User: A lone cysteine sits on a strand in the binding site of this target, acyl-coenzyme A thioesterase 13 from Panpulmonata. The binder is a nanobody.

Target sequence: MAARAGGRLTFDALKKFVADRAKSPGYESIFDQLKVVSGGDGNCSCELVVSPKMLNDFGTLHGGVTASLVDAVSTYALTTTGSGRPGSSVDLNISYLRPVKVNEVITISARTLSCGRTIAFSCVDITKTNTGQLVAQGRHSKFVGEPKTSGSSTSS

Starting nanobody: QVQLVESGGGLVQAGGSLRLSCAASGRTSSIIDYGWFRQAPGKEREFVAAISVEYGFTYYADSVKGRFTISRDNAKNTVYLQMNSLKPEDTAVYYCAADPPPDEDDDDDEYQYWGQGTQVTVSS

Computed backbone of the complex, before any changes:
């Protein structure tokens, strides 16, 4: 995967990266139907058809899957800007606004709001693709500085 | 209640532009998204564009991407639809819609509030 421009993933490399992760065993395979629709300049938009394995006991999209989508797609957006480092999560905040049923299509749209040397901040909307109705909103802050050889501190 | 009033429709030649406005009034603080829909004679109402209130993300039907732009002026409580490169196929009544979060027990896939509609006619 050498399709980087200045450390950032290109759109084509991002599409391949996402597709390759969907083939891994375990949890990440839950995103086997996640399709990257657009990406670049700190943005990423994906579509997903909700499948039965993603449902909670009430038959709607599991809140944990929603949170995972906010996490993943905001990280994809971040790889297209700044240093391109995916970083590690500091804080993830989700507001759950509407349920989603099996076989509905959702759009996950992420935007990097700021990408400093050490901290990046993103926002995410998840919507029903056919109506634009808001399903969830997320905020994600990530450490994106260079790792230190030891210790866990970040510059402030 | 929330009331939505569309304006800006009219007759325009193909290739032209129009800007629709949707003025929102009433208890608008609960609204989390706005949408534009359209309905041509004899057809079902279809989604055109939506905008989220908090983050300002925009969403478009494939048929209008690159030609239409939804935007919002928070100070005026107004949502706009800028329509460029209009085609005869864009002829329809255009409706503004707005939605608060539903009750936890509601299974409602429709927007709660709708305007009266404004006619857009694109001549060849």
């Amino acid at each position: 995967m050498a399709a980087r421009a200045g450390g950032r993933l290109t759109f084509d490399a991002l599409k391949k990266f996402v597709a390759d992760r969907a083939k891994s065993p375990g949890y990440e395979s839950i995103f086997d139907q996640l399709k990257v629709v657009s990406g670049g300049d700190g943005n990423c938009s994906c579509e997903l058809v909700v499948s039965p394995k993603m449902l909670n006991d009430f038959g709607t999209l599991h809140g944990g899957v929603t949170a995972s989508l906010v996490d993943a797609v905001s990280t994809y957006a971040l790889t297209t800007t700044g240093s391109g480092r995916p970083g590690s999560s500091v804080d993830l905040n989700i507001s759950y606004l509407r349920p989603v049923k099996v076989n509905e299509v959702i759009t996950i749209s992420a935007r990097t709001l700021s990408c400093g040397r050490t901290i990046a901040f993103s926002c995410v909307d998840i919507t029903k693709t056919n109506t634009g109705q808001l399903v969830a909103q997320g905020r994600h802050s990530k450490f994106v500085g260079e790792p230190k050889t030891s210790g866990s501190s970040t510059s402030s | 209640q929330v009331q939505l009033v569309e304006s800006g429709g009219g007759l325009v030649q193909a290739g032209g532009s129009l800007r629709l406005s949707c003025a929102a009034s009433g208890r608008t603080s609960s609204i989390i998204d706005y949408g534009w829909f359209r309905q041509a004679p004899g057809k079902e109402r279809e989604f055109v564009a939506a905008i989220s209130v908090e983050y300002g993300f925009t969403y478009y039907a494939d048929s209008v991407k690159g030609r239409f732009t939804i935007s919002r002026d928070n100070a005026k409580n107004t949502v706009y639809l800028q329509m460029n490169s209009l085609k005869p196929e864009d002829t329809a009544v255009y409706y503004c819609a707005a939605d608060p979060p539903p009750d936890e027990d509601d299974d409602d896939d429709e927007y709660q509030y709708w305007g009266q509609g404004t006619q857009v006619t694109v001549s060849s």

How should I read the results?

Advisor: Structures and binding effects alike are computed, so however reasonable they look, none is a measurement. Numbering runs sequentially along each chain rather than following an antibody scheme. Each step is compared with the running best, initially the starting nanobody.

User: The first step combines Y55T and P102N. Tyr55 in CDR2 lies against the target's Cys123, Val124 and Gln137, and hydrogen-bonds to Arg139 and, through its backbone, Arg111. Pro102 in CDR3 rests on the target's Arg98. What happens?

Advisor: The pair is predicted to weaken binding and is dropped. No reliable pose emerges. Threonine may be too short to cover the strands, or CDR3 may miss proline's rigidity.

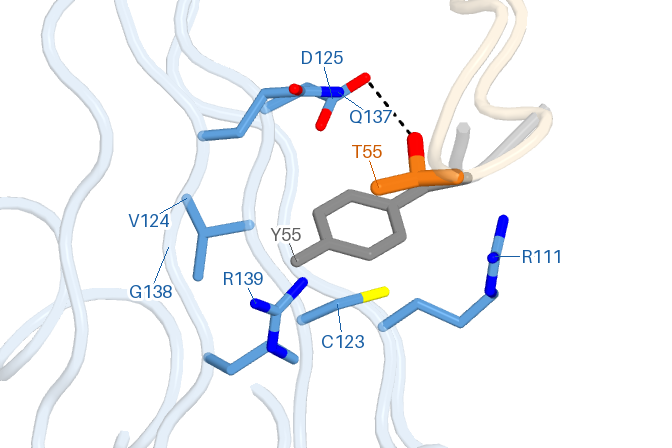
Y55T near the target's Arg111, Cys123 and Arg139, with the old side chain gray, the new one orange and target residues blue. Dashes in these pictures mark polar contacts in a single prediction; the text counts only contacts that most of the models share.

User: What about S52N with P102T? Ser52 in CDR2 hydrogen-bonds to the target's Asp125, and Pro102 touches its Arg98.

Advisor: Predicted binding weakens here too, and the placement is uncertain. Asparagine may be too long for serine's bond, but the loss of proline could equally be responsible.

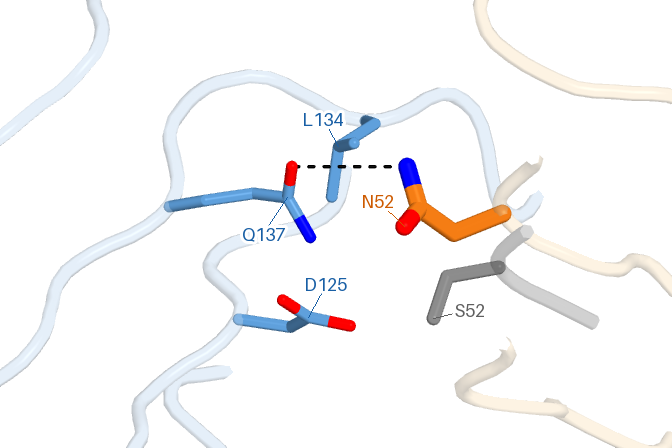
S52N beside the target's Asp125, Leu134 and Gln137.

User: And Y55F with E104D? Tyr55 covers the target's Cys123 and bonds to its Arg139, while the binder's Glu104 in CDR3 makes no lasting contact.

Advisor: This is predicted to strengthen binding and becomes the running best. Phe55 keeps the packing and backbone bond, and now leans on Arg139 without a hydrogen bond. Asp104 stays unengaged. The hydroxyl seems dispensable, though neither substitution can take sole credit.

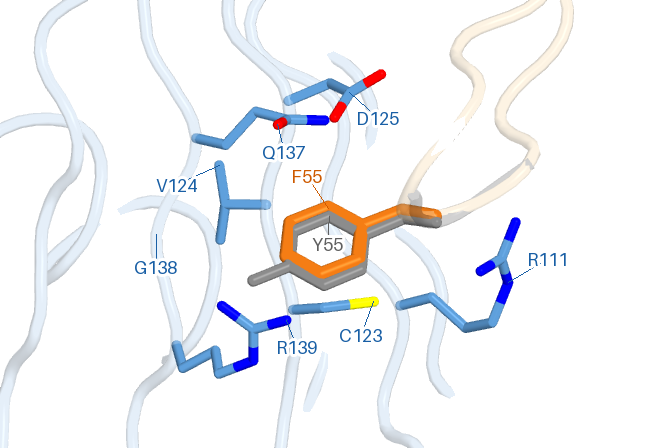
Y55F among the target's Arg111, Cys123, Gln137 and Arg139.

User: Next come D33H and Y111H. Asp33 in CDR1 touches the target's Leu134 and bonds to its backbone. The binder's Tyr111 in CDR3 lies on the target's Thr131 and Gln133, bonding to the Thr131 backbone.

Advisor: Together they are predicted to weaken binding greatly, with no dependable pose. Histidine is bulkier than aspartate and shorter than tyrosine, so either backbone bond could be lost.

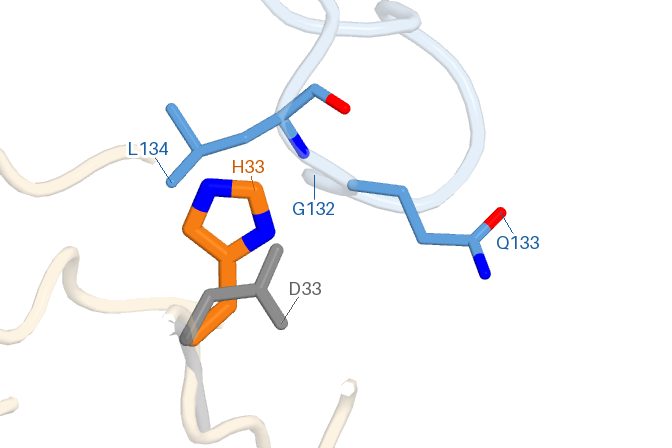
D33H overlaid on the earlier pose, by the target's Gly132, Gln133 and Leu134.

User: How do F57H and P102F fare? Phe57 in CDR2 spans the target's Ser109 to Arg111 and Cys123 to Asp125. Pro102 sits against its Arg98.

Advisor: Binding is predicted to weaken sharply, and the arrangement is unresolved. A smaller, polar ring may cover those strands poorly, although the proline replacement clouds that reading.

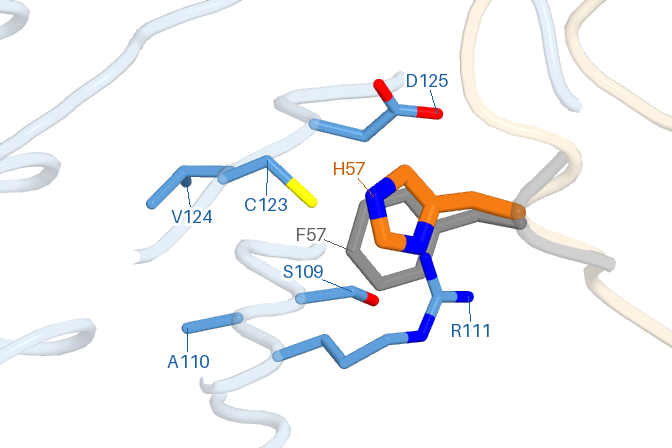
F57H overlaid on the earlier pose, over the target's Ser109 to Arg111 and Cys123 to Asp125.

User: What does Y111I do alone, replacing the tyrosine that meets the target's Thr131 and Gln133?

Advisor: By itself it is predicted to weaken binding severely. There is no trustworthy pose, but isoleucine has neither a flat ring nor a hydroxyl, suggesting that this loop needs one or both.

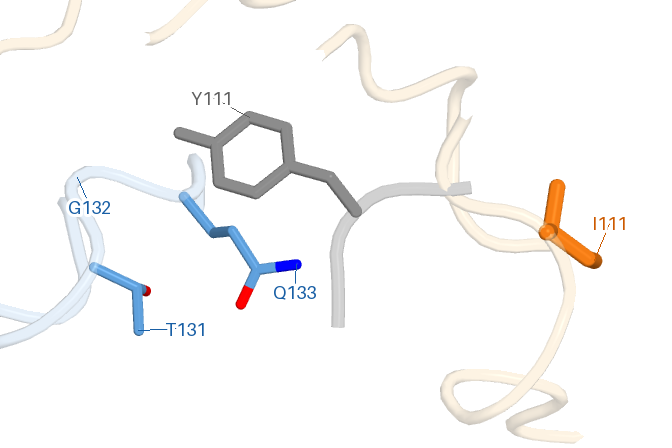
Y111I overlaid on the earlier pose, beside the target's Thr131 to Gln133.

User: Consider D109K. The binder's Asp109 in CDR3 forms a salt bridge with the target's Lys128 but also sits near its negatively charged Glu104.

Advisor: The reversal is predicted to weaken binding by a wide margin and leaves the docking uncertain. Facing Lys128 with another positive charge probably costs more than any attraction to Glu104 returns.

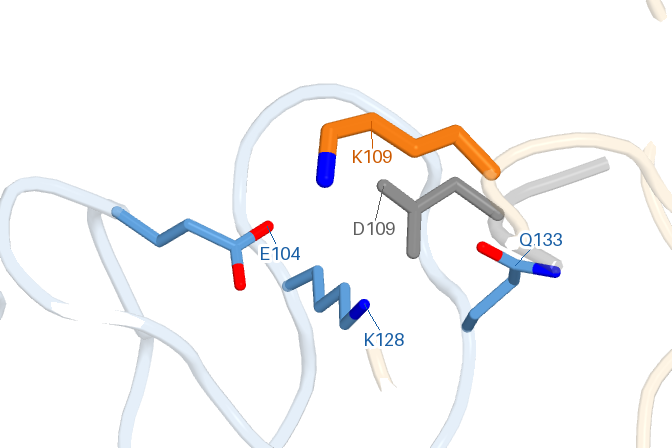
D109K overlaid on the earlier pose, near the target's Glu104, Lys128 and Gln133.

User: What about F57V with Y111G? Phe57 covers the target's strands around Cys123, and Tyr111 its Thr131 loop.

Advisor: A large weakening of binding is predicted, without a credible pose. Both rings give way to much smaller residues, presumably stripping packing from both patches.

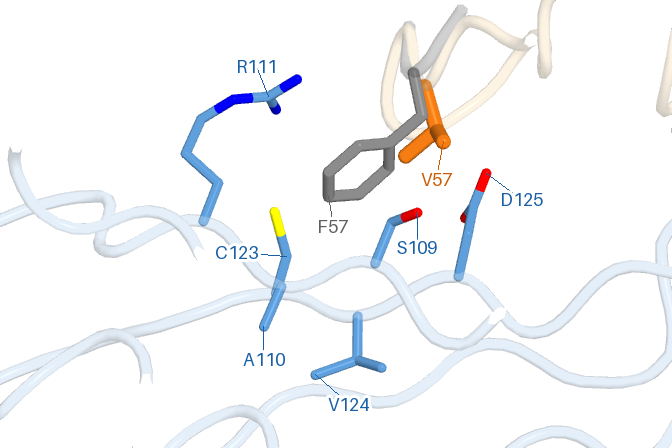
F57V overlaid on the earlier pose, above the target's Ala110, Cys123 and Val124.

User: Now F55L and E110D. Phe55 contacts the target's Cys123, Val124, Gln137 and Arg139, with a backbone bond to Arg111. The binder's Glu110 in CDR3 only grazes the target's Gln133.

Advisor: These are predicted to strengthen binding, and both join the running best. Leu55 retains the backbone bond and packs against Cys123 and Gln137, while Asp110 still just brushes Gln133. A ring appears unnecessary at 55, but the contacts do not explain the gain.

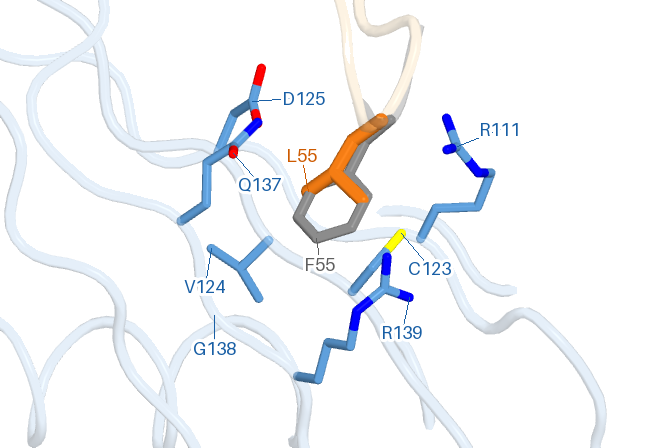
F55L next to the target's Arg111, Cys123 and Gln137.

User: And F57I with Y111F? Phe57 lies across the target's strands, and Tyr111 bonds to its Thr131 backbone.

Advisor: The prediction is that they weaken binding markedly, with no settled pose. Phe111 lacks the hydroxyl and Ile57 the broad face; either loss could be the cause.

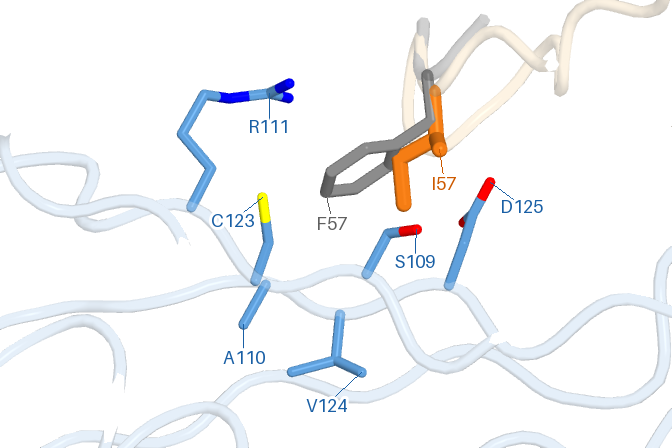
F57I overlaid on the earlier pose, facing the target's Ser109, Cys123 and Asp125.

User: Take F57K and P102R. Phe57 packs around the target's Ala110 and Val124, and Pro102 now touches its Leu97 as well as Arg98.

Advisor: They are predicted to weaken binding heavily, and no placement is convincing. Each brings positive charge near a target arginine, Arg111 or Arg98, so repulsion may compound lost packing.

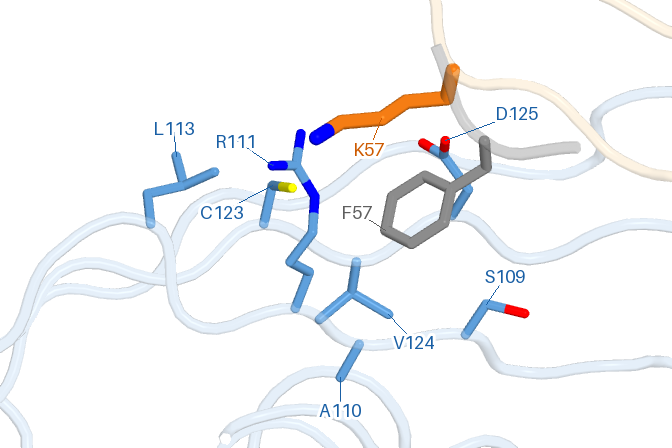
F57K near the target's Arg111, Leu113, Cys123 and Asp125.

User: What of D109E? The binder's Asp109 pairs with the target's Lys128, neighbors its Glu104 and here makes a backbone bond to its Gln133.

Advisor: Predicted binding is essentially unchanged, so Asp109 stays. Glu109 keeps the backbone bond and the nearby like charge, but pairs with the target's Lys101 instead. One salt bridge apparently replaces another.

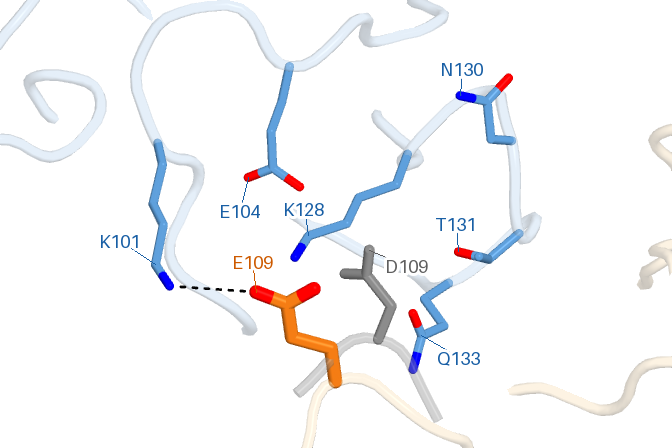
D109E among the target's Lys101, Glu104, Lys128 and Gln133.

User: How about D109K with Y111L? The old residues engage the target's Lys128 and Thr131 respectively, and both meet its Gln133.

Advisor: This combination is predicted to weaken binding drastically, leaving no clear pose. D109K alone already has such an effect, so little can be learned about leucine.

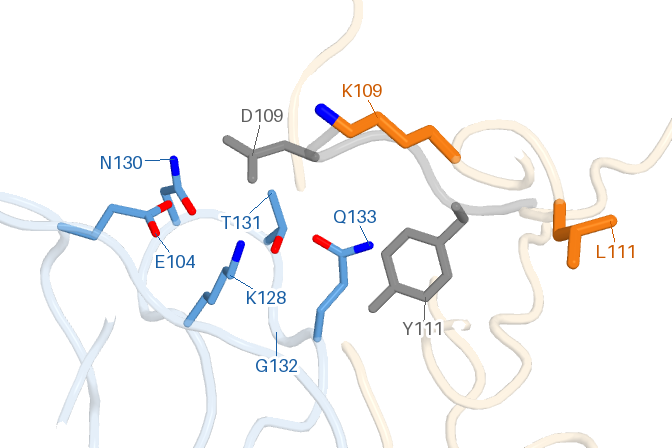
D109K and Y111L overlaid on the earlier pose, by the target's Lys128, Thr131 and Gln133.

User: What happens with A50V? Ala50 in CDR2 nestles against the target's Gly132.

Advisor: That small addition is predicted to weaken binding a great deal. The pose is undetermined, but glycine lets a partner approach the backbone closely, and valine's branches probably do not fit.

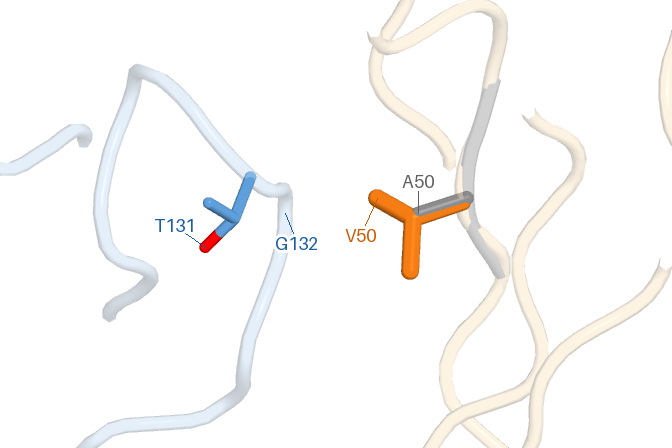
A50V overlaid on the earlier pose, against the target's Thr131 and Gly132.

User: And A50Y with F57L, where Ala50 meets the target's Gly132 and Phe57 covers its strands?

Advisor: Again binding is predicted to weaken strongly, with no reliable arrangement. Tyrosine likely crowds Gly132 even more than valine does, which obscures the effect of Leu57.

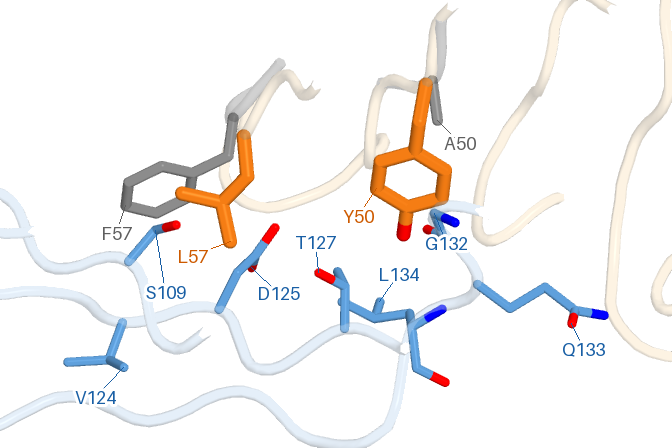
A50Y and F57L overlaid on the earlier pose, near the target's Val124, Asp125 and Gly132.

User: What about D33E and D99L? Asp33 bonds to the target's Leu134 backbone. Asp99 in CDR3 makes a salt bridge with the target's Arg98 and a hydrogen bond to its Gln133.

Advisor: The two are predicted to weaken binding substantially, and the pose is in doubt. Leucine cannot supply Asp99's polar interactions, and glutamate may overreach at 33.

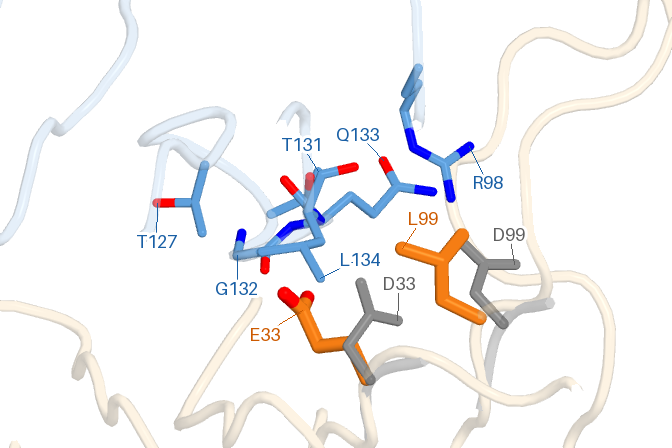
D33E and D99L overlaid on the earlier pose, around the target's Arg98, Gln133 and Leu134.

User: And D33N, at the aspartate that touches the target's Leu134 and bonds to its backbone?

Advisor: It is predicted to strengthen binding greatly and becomes the running best. Asn33 hydrogen-bonds to the target's Gly132 backbone instead. Asparagine keeps aspartate's size but can donate a bond to a carbonyl, and a neutral group is probably easier to bury here.

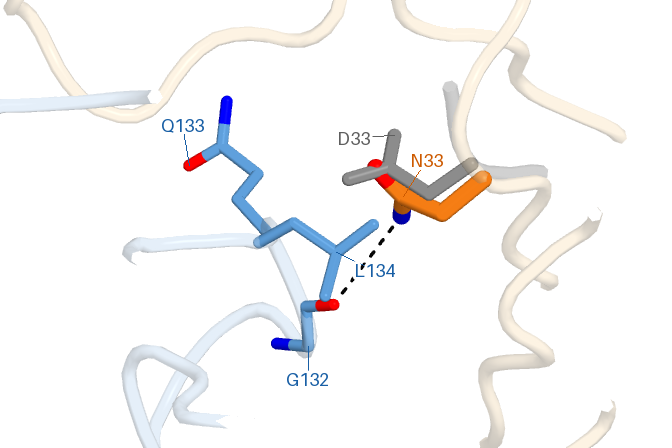
D33N beside the target's Gly132, Gln133 and Leu134.

User: Which design is best overall?

Advisor: The one carrying D33N, Y55L, E104D and E110D. It has a confidently modelled interface and is predicted to bind far more strongly than the start.

Final nanobody: QVQLVESGGGLVQAGGSLRLSCAASGRTSSIINYGWFRQAPGKEREFVAAISVELGFTYYADSVKGRFTISRDNAKNTVYLQMNSLKPEDTAVYYCAADPPPDDDDDDDDYQYWGQGTQVTVSS

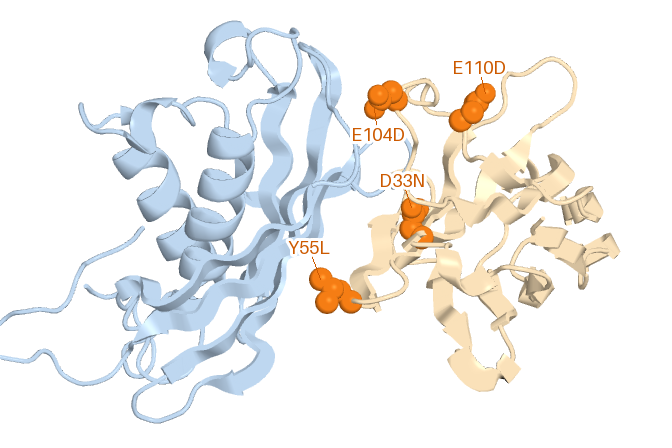
The final complex, with the target pale blue, the binder pale orange and side chains that differ from the start as orange spheres.

User: So what does this target want from a binder?

Advisor: The predictions favor a close fit around the target's loop from Thr131 to Leu134: neutral asparagine at binder position 33, small alanine at 50 and tyrosine at 111, each supported by a lone substitution. The binder's Ile32 and framework Phe47 add packing, though neither is varied.

On the target's strands, they favor leucine at binder position 55 and phenylalanine at 57, with Ser52 and Tyr59 bonding to the target's Asp125. The evidence for 52, 55 and 57, as for Asp99 and Pro102, comes only from paired substitutions.

Acidic binder residues meet the target's positive charges: Glu54 with Arg139, Asp99 with Arg98, and Asp107 and Asp109 with Lys128. Glutamate serves about equally at 109. The predictions argue against a positive charge there, extra bulk at 50, and giving up the tyrosine at 111.